# Mutating a minibinder against a DUF695 domain-containing protein

This site on a DUF695 domain-containing protein from the PVC group posed a mixed chemical problem. A binder had to satisfy the backbone of an exposed strand, cover the nonpolar face of a helix, and accommodate the glutamates and glutamines around them.

Target sequence: MNPVLKMIEGDKARVVKLTLQDGVALIRFRTPVLGGVDMPGYHWRLVVLWAYAEDGSGELPSPEASEAMDVFEERICEAWGHDNHAVWVAVLTFDGARRWVFYTSDVEECGRRLAEMPQEQEPYPIEVEAEEDPKWLYLREQILGHVDF

Starting minibinder, 87 residues: QLELLRVRVRDPDDGGYLDVYIFLRIERVSDDDGRFRLRVPARVRDDRGNDLPFEVFVQTVRDDDRVRLYFLIMLRRGGRIVIRWLR

Predicted starting complex, target first:
């Protein structure tokens, strides 16, 4: 039994809103929250960052920016997730940027799919960083360590 | 066509940013049956002169009468992988 596949099949998420000193953070995350143990097949964390405002901005995205990011989200979740190659676990909106957090077995394949997905007139204004995280500690400790759920 | 691109990459180990230089050459190559394709040989170096492991993906996007090239660069440094679109 693969707990990641069960999480995907369940398709449940929560949204929390955190009031920060300088603004608001929105965190959407899948439940149940997995990790804390080895996660076979999903050892690589990918963070996709889209800056919609200056660093340190407390504002949420404009309706126009939100629409553009929603289109991108649909496309990347299809490209990376249609066969469960990568699984999204959280989406954070704060500090002038939106961040999508995925886990995968193969970052190079994610890069290839990203290059091949449907494009707009300009490349999406994103930056991607990946790092090994076999126990999903980034999700559990850095993202959700400050979240009551 | 020869292009030199500079990409600034966050480097938490050095307390700031690292400049990465990407040298691209776009070449048209005919294959055996008369069709052509693009080759994009590249070199990637940081601002200390070190070669970085990398991969370049090229996507051709057709928009009516126009053809645009999008370059996606994947870099490896210090146990991390950074992916950036180039213009």
């Amino acid at each position: 039994m693969n707990p990641v596949l069960k999480m995907i099949e369940g398709d449940k998420a929560r949204v929390v809103k955190l009031t920060l000193q300088d603004g608001v953070a929105l965190i959407r995350f899948r439940t149940p929250v997995l990790g804390g143990v080895d996660m076979p097949g999903y050892h690589w964390r990918l963070v996709v960052l889209w800056a919609y405002a200056e660093d340190g901005s407390g504002e949420l995205p404009s309706p126009e920016a939100s629409e553009a990011m929603d289109v991108f989200e649909e496309r990347i979740c299809e490209a990376w997730g249609h066969d469960n190659h990568a699984v999204w676990v959280a989406v954070l909106t704060f500090d002038g940027a939106r961040r999508w957090v995925f886990y995968t077995s193969d970052v190079e394949e994610c890069g290839r799919r990203l290059a091949e997905m449907p494009q707009e007139q300009e490349p999406y204004p994103i930056e991607v960083e990946a790092e090994e995280d076999p126990k999903w500690l980034y999700l559990r400790e850095q993202i959700l360590g400050h979240v009551d759920f | 066509q020869l292009e030199l691109l500079r990409v600034r990459v966050r480097d938490p180990d050095d307390g700031g940013y690292l400049d990465v230089y990407i040298f691209l050459r776009i070449e048209r190559v005919s294959d055996d049956d008369g069709r052509f394709r693009l080759r994009v040989p590249a070199r990637v170096r940081d601002d200390r002169g070190n070669d970085l492991p990398f991969e370049v993906f090229v996507q051709t996007v057709r928009d009516d009468d126009r053809v645009r090239l999008y370059f996606l660069i994947m870099l490896r440094r210090g146990g991390r992988i950074v992916i950036r679109w180039l213009r």

Initially, the binder's sixth strand paired with the target's backbone at V128 and A130. Its fourth and fifth strands lay against the target's helix, from E108 to A115, and the loop around Q121. All structures here were predicted, and the binding outcomes were computed from their interfaces rather than measured. Each variant was made from, and compared with, the best design so far, called the parent sequence.

## Variant 1: R80S and I83M

On the binder's sixth strand, R80 rested against target E131, while I83 met target V128 through both side-chain packing and backbone hydrogen bonding. The double mutant was predicted to bind worse, and it could not be placed reliably. Either mutation may have disturbed the strand pairing.

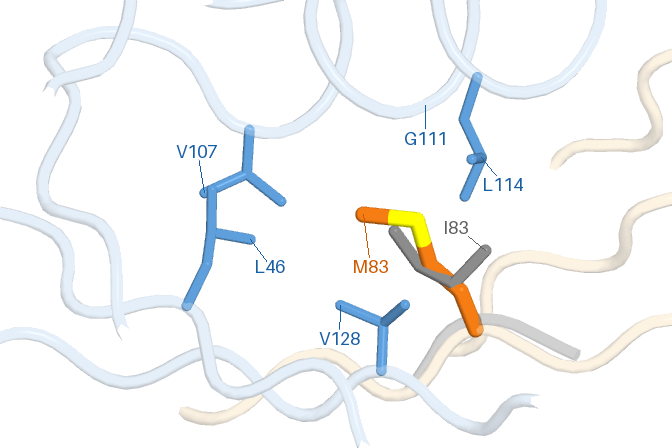
I83M near target L46, V107, G111, L114 and V128, with the old side chain gray, the new one orange and the target's residues blue. The close-ups each come from a single predicted structure, whose polar contacts are dashed; the text goes by what most predictions agree on, which may be fewer bonds.

## Variant 2: R68E

Binder R68, on the fifth strand, only grazed target Q121. Reversing its charge gave a poorer predicted binder with no dependable pose. The new carboxylate may have been repelled by the target loop's E120 and E122.

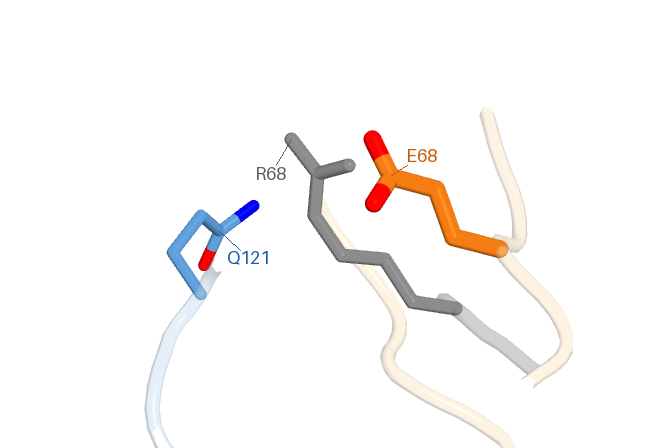
R68E beside target Q121.

## Variant 3: D63H and Y70W

Binder D63, on the fourth strand, brushed target Q121. Y70, on the fifth, hydrogen-bonded to that residue's backbone and lay against target Q119 and P123. Predicted binding worsened, and the pose became uncertain. Tryptophan may have crowded the loop, although D63H could also have been responsible.

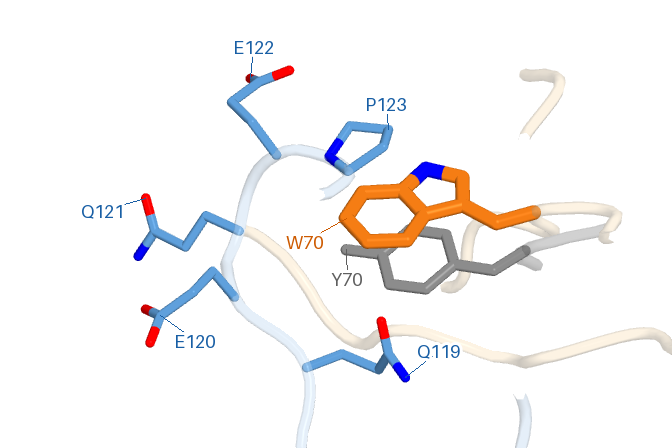
Y70W with target residues Q119 through P123.

## Variant 4: L72N and I83P

Binder L72 reached from the fifth strand to target G111, L114 and A115, and I83 paired with target V128. This variant was a poorer predicted binder and lacked a reliable placement. Both mutations were plausible causes: asparagine brings a polar amide to a nonpolar patch, and proline lacks the backbone NH used in strand pairing.

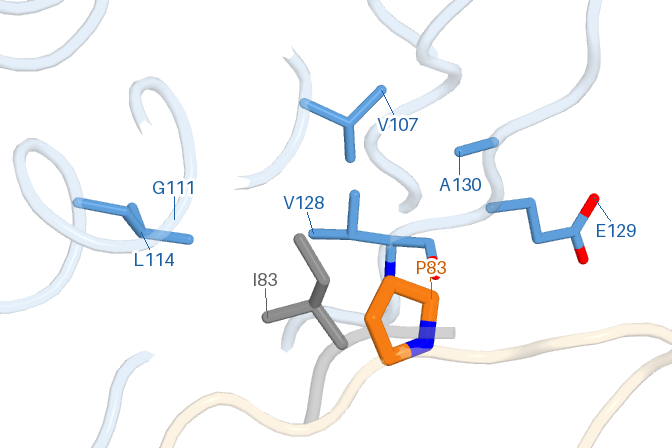
I83P near target V107, G111, L114 and V128 through A130.

## Variant 5: R80K

Binder R80 lay against target E131. With lysine there, predicted binding was essentially unchanged, so the starting design remained the parent sequence. K80 kept that contact and formed a salt bridge with target E129, suggesting that either long, positive side chain suited this acidic stretch.

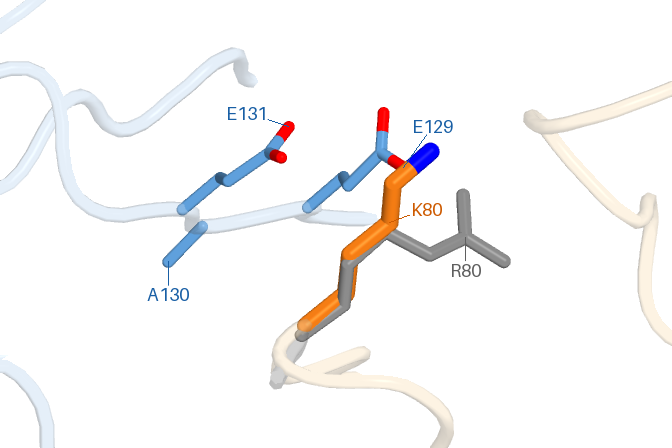
R80K beside target E129, A130 and E131.

## Variant 6: F57W and I83V

Binder F57, on the fourth strand, covered target G111, R112 and A115, while I83 sat against target V128. Together the mutations made a poorer predicted binder. No trustworthy pose emerged, and this variant alone could not separate the larger ring's effect from that of the shorter valine.

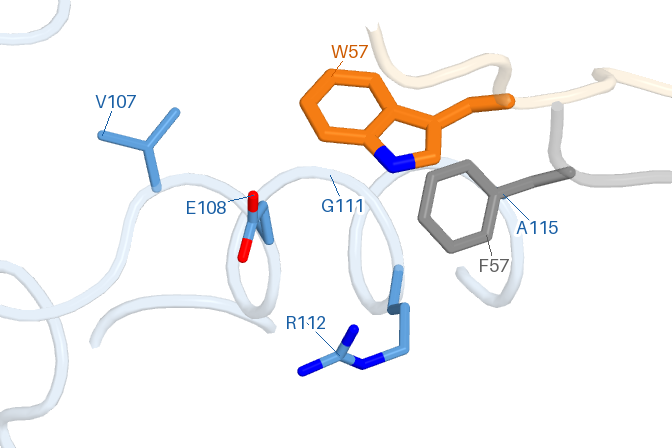
F57W near target V107, E108, G111, R112 and A115.

## Variant 7: F57W

Here only binder F57 changed, at its position over target G111, R112 and A115. The variant was predicted to bind better and became the parent sequence. W57 kept those contacts and reached target E108, while binder D63 settled against target Q121. The broader indole probably covered more of the helix, where glycine leaves room for a flat ring. This implicated I83V in the previous result.

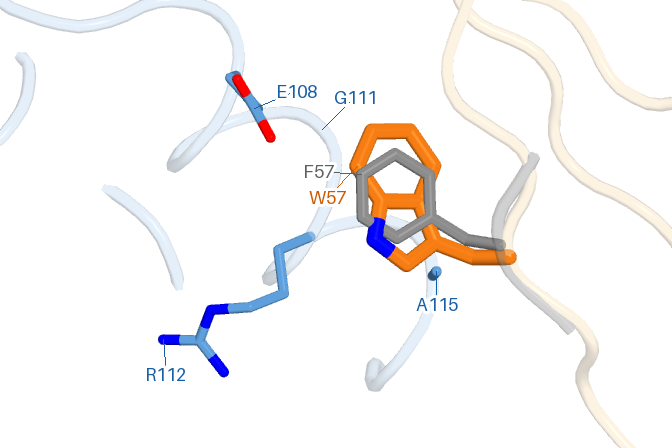
F57W with target E108, G111, R112 and A115.

## Variant 8: R76K and R80H

Binder R76, on the fifth strand, made glancing contact with target E108, and R80 now had a salt bridge to target E129. Predicted binding was far worse, with no reliable pose. Mostly neutral histidine would be a weak replacement in that bridge, though lysine's shorter reach at 76 may also have mattered.

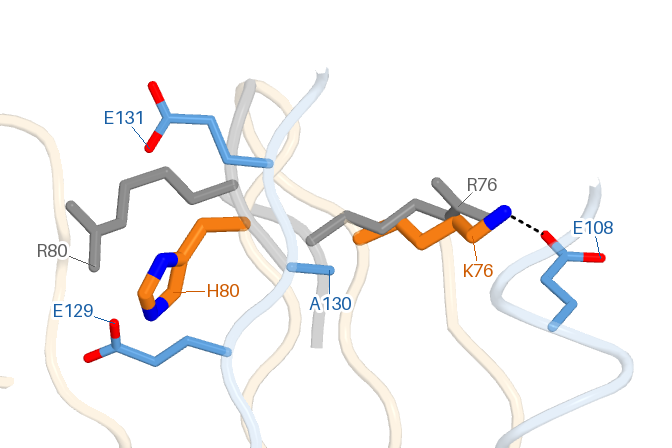
R80H and R76K with target E108, E129, A130 and E131.

## Variant 9: I83F and R84K

Binder I83 paired with target V128, and neighboring R84 lightly touched target I126 and E127. The result was a far poorer predicted binder whose placement was uncertain. Phenylalanine may have been too bulky between the target's strand and helix, but its effect was not isolated.

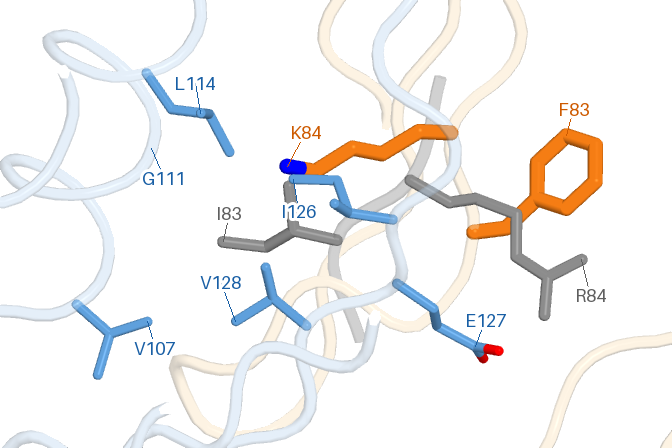
R84K and I83F laid onto the parent's pose, near target V107, G111, L114 and I126 through V128.

## Variant 10: R84A and R87D

Binder R84 skimmed target I126 and E127, as the terminal R87 did target E122 and P123. This variant was predicted to bind far worse and had no convincing pose. Both mutations removed positive charge, which likely reduced attraction to the acidic surface.

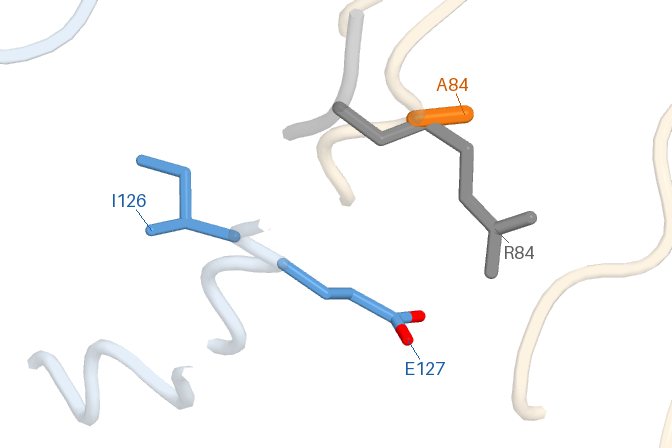
R84A laid onto the parent's pose, beside target I126 and E127.

## Variant 11: R84E

Binder R84, in marginal contact with target I126 and E127, was mutated alone. Glutamate made a far poorer predicted binder, and its contacts could not be assigned. Repulsion from target E127 was a likely reason, since charges interact even without close packing.

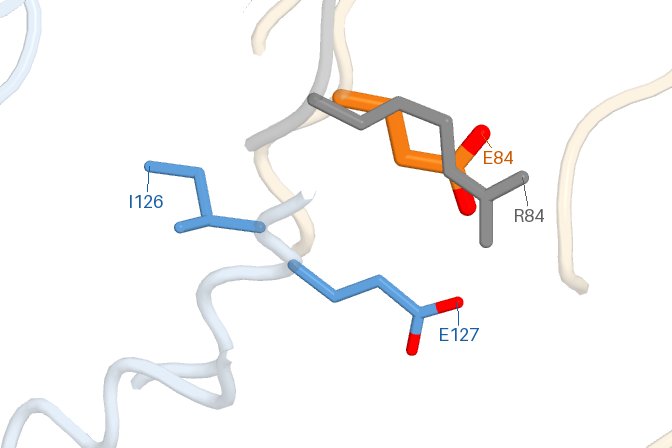
R84E beside target I126 and E127.

## Variant 12: E55V and Y70H

Binder E55, on the fourth strand, pressed against the similarly charged target E108. Y70 hydrogen-bonded to the target's Q121 backbone and lay against E122 and P123. The pair gave a better predicted binder and was carried forward.

V55 only grazed target E108, H70 preserved the tyrosine's contacts, and binder W85 gained contact with target Y124. Relief of charge repulsion was a plausible explanation, although the smaller ring at 70 may have contributed.

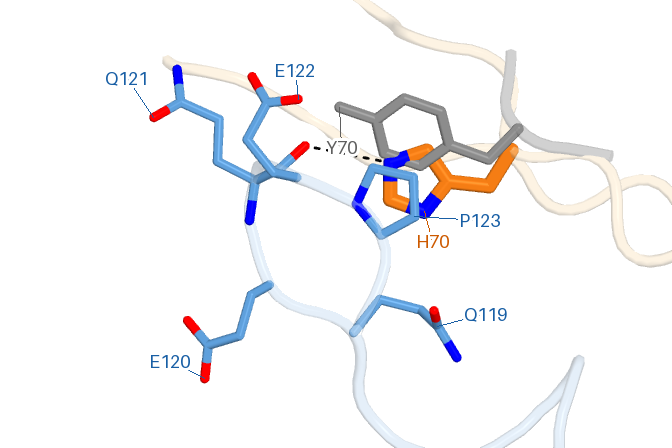
Y70H with target residues Q119 through P123.

## Variant 13: W57L and D63R

Binder W57 spanned target E108, G111, R112 and A115, and D63 hydrogen-bonded to target Q121. The variant was predicted to bind worse.

L57 reached only R112 and A115. R63 still touched Q121, but lost the hydrogen bond and sat near the binder's own R75. Binder M74 gained contact with target G111, while H70 and W85 lost their packing against target E122 and Q119, respectively. Reduced helix coverage and internal repulsion may both have hurt.

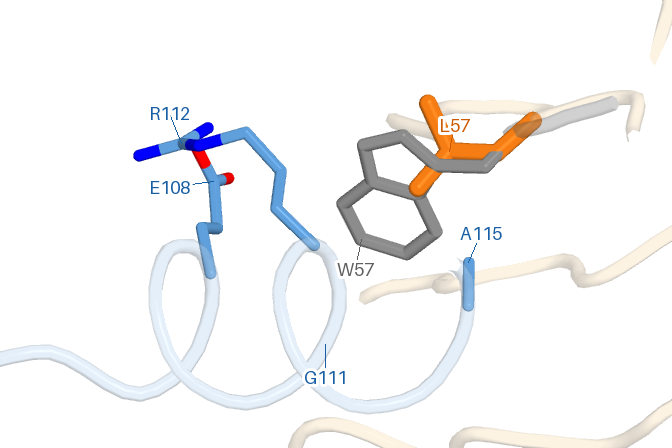
W57L with target E108, G111, R112 and A115.

## Variant 14: F23W, Q59S and M74L

Binder F23, on the second strand, had no persistent target contact. Q59, on the fourth, brushed target A115, E116 and Q119, and M74, on the fifth, rested against target E108. This was a better predicted binder, and all three mutations entered the parent sequence.

S59 hydrogen-bonded to the target's A115 backbone and met Q119. L74 contacted target V107 and E108, binder V55 settled against E108, and W23 stayed out of steady contact. A closer fit along the helix seemed likely, but no single mutation could be credited.

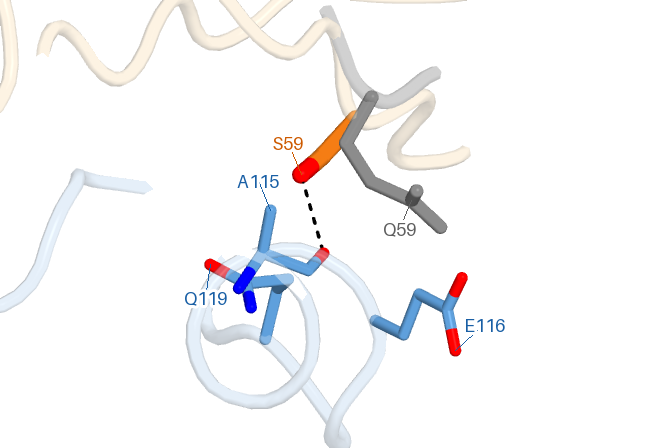
Q59S beside target A115, E116 and Q119.

## Variant 15: R10D, L72G and R84E

Binder R10, on the first strand, just reached target E129. L72 covered target G111, L114 and A115, and R84 had a salt bridge to target E127. Predicted binding became far worse, leaving no reliable pose. R84E had already been unfavorable alone, and another acid and the loss of leucine's nonpolar surface may have added to the cost.

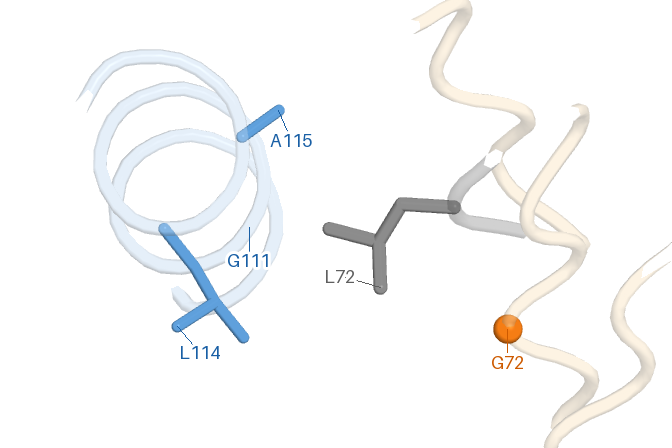
L72G laid onto the parent's pose, near target G111, L114 and A115.

## Variant 16: L5Y and P41D

Neither L5, on the binder's first strand, nor P41, on its third, touched the target consistently. The variant was predicted to bind better and became the parent sequence. Y5 and D41 also lacked steady target contacts, so the interface offered no explanation. An effect on the binder's own sheet was possible.

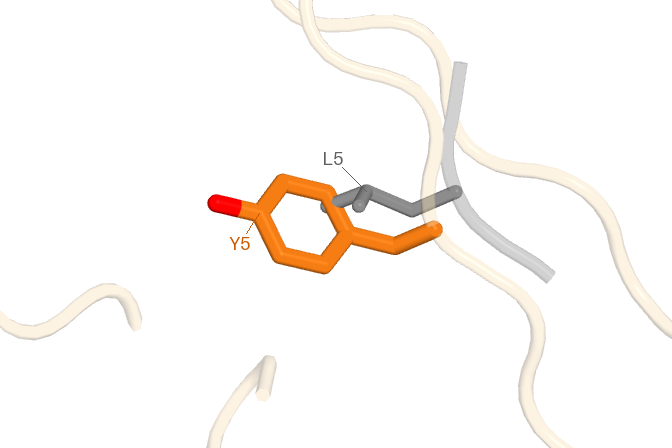
L5Y, with no target residue close enough to draw.

## Variant 17: G16R and G78N

Binder G16, on the second strand, and G78, in a loop, made no lasting target contact. Predicted binding stayed about level, and the parent sequence was retained. Neither replacement engaged the target. Binder R10 lost its salt bridge to target E129, suggesting that this bridge was dispensable.

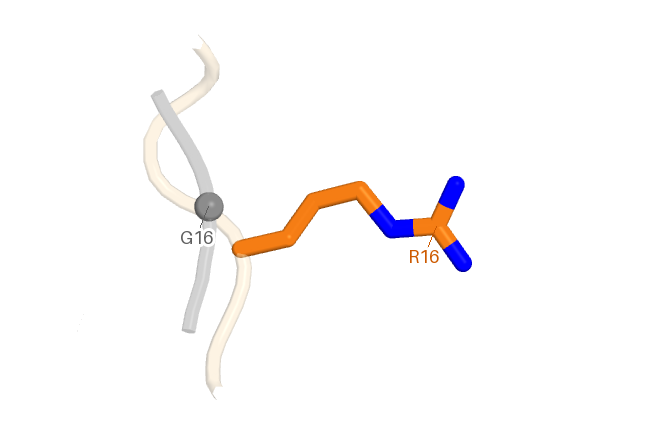
G16R, with no target residue near enough to show.

## Variant 18: R8P and D63I

Binder R8, on the first strand, had no regular target partner, while D63 lay against target Q121. The mutations made little difference to predicted binding and were not kept. I63 maintained the Q121 contact, so an acid seemed unnecessary there, and P8 found no partner. Binder R84 gained a hydrogen bond to the target's V128 backbone, while binder V61 and R80 lost packing against target Q121 and E131, respectively.

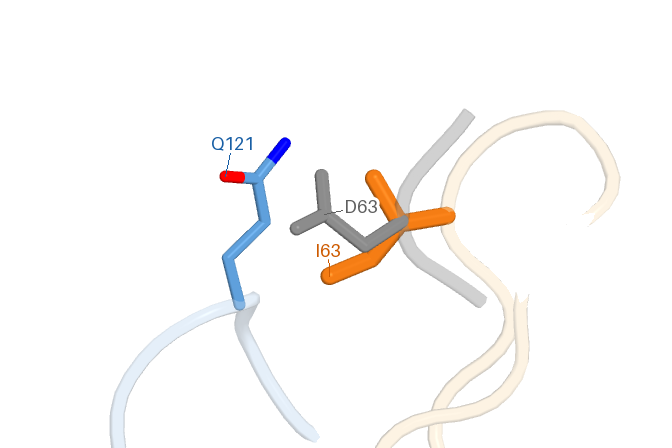
D63I beside target Q121.

## Variant 19: R28S and D64G

Binder R28, on the second strand, and D64, in a loop, lacked stable target contacts. The variant was a comparable predicted binder, and the parent sequence stood. Neither new residue engaged the target. Binder R84 gained a hydrogen bond to the target's V128 backbone and R10 lost its bridge to target E129, with little apparent net effect.

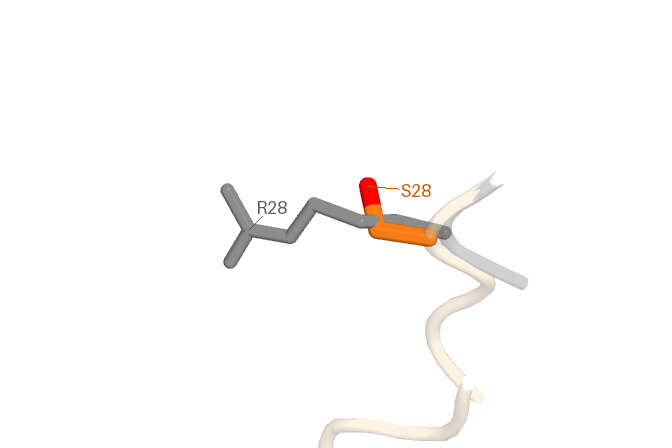
R28S, with no target residue within drawing range.

## The final design

The best design was variant 16, a far better predicted binder than the start, with a confidently modelled interface. It carried L5Y, F23W, P41D, E55V, F57W, Q59S, Y70H and M74L.

Final sequence: QLELYRVRVRDPDDGGYLDVYIWLRIERVSDDDGRFRLRVDARVRDDRGNDLPFVVWVSTVRDDDRVRLHFLILLRRGGRIVIRWLR

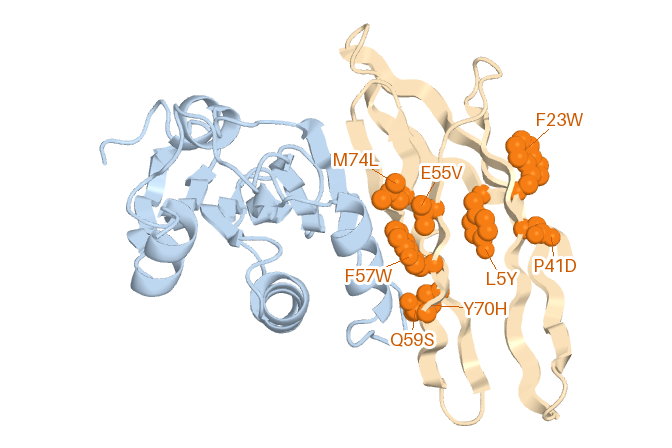
The final complex, with the target pale blue, the binder pale orange and the side chains that differ from the start as orange spheres.

## What the predictions favored

The predictions favored a paired strand beside a nonpolar core. Binder I81 and I83 bonded to the target's backbone at A130 and V128, while W57, L72, L74 and W85 covered its helix. Tryptophan at 57 was the only gain isolated by a single mutation. Every variant replacing I83 or L72 fared worse, though each carried other mutations.

At the rim, the favored design used compact hydrogen-bond donors, S59 and H70, against the target's backbone at A115 and Q121, and neutral V55 beside target E108. Long, positive side chains at binder positions 68, 76, 80 and 84 met the target's glutamates, with lysine an adequate substitute at 80.

The predictions argued most directly against acids at binder positions 68 and 84, even where the original arginine made little contact. More tentatively, they disfavored losing the positive charge at 80, shrinking the nonpolar side chains at 57 and 72, or replacing the isoleucine at 83.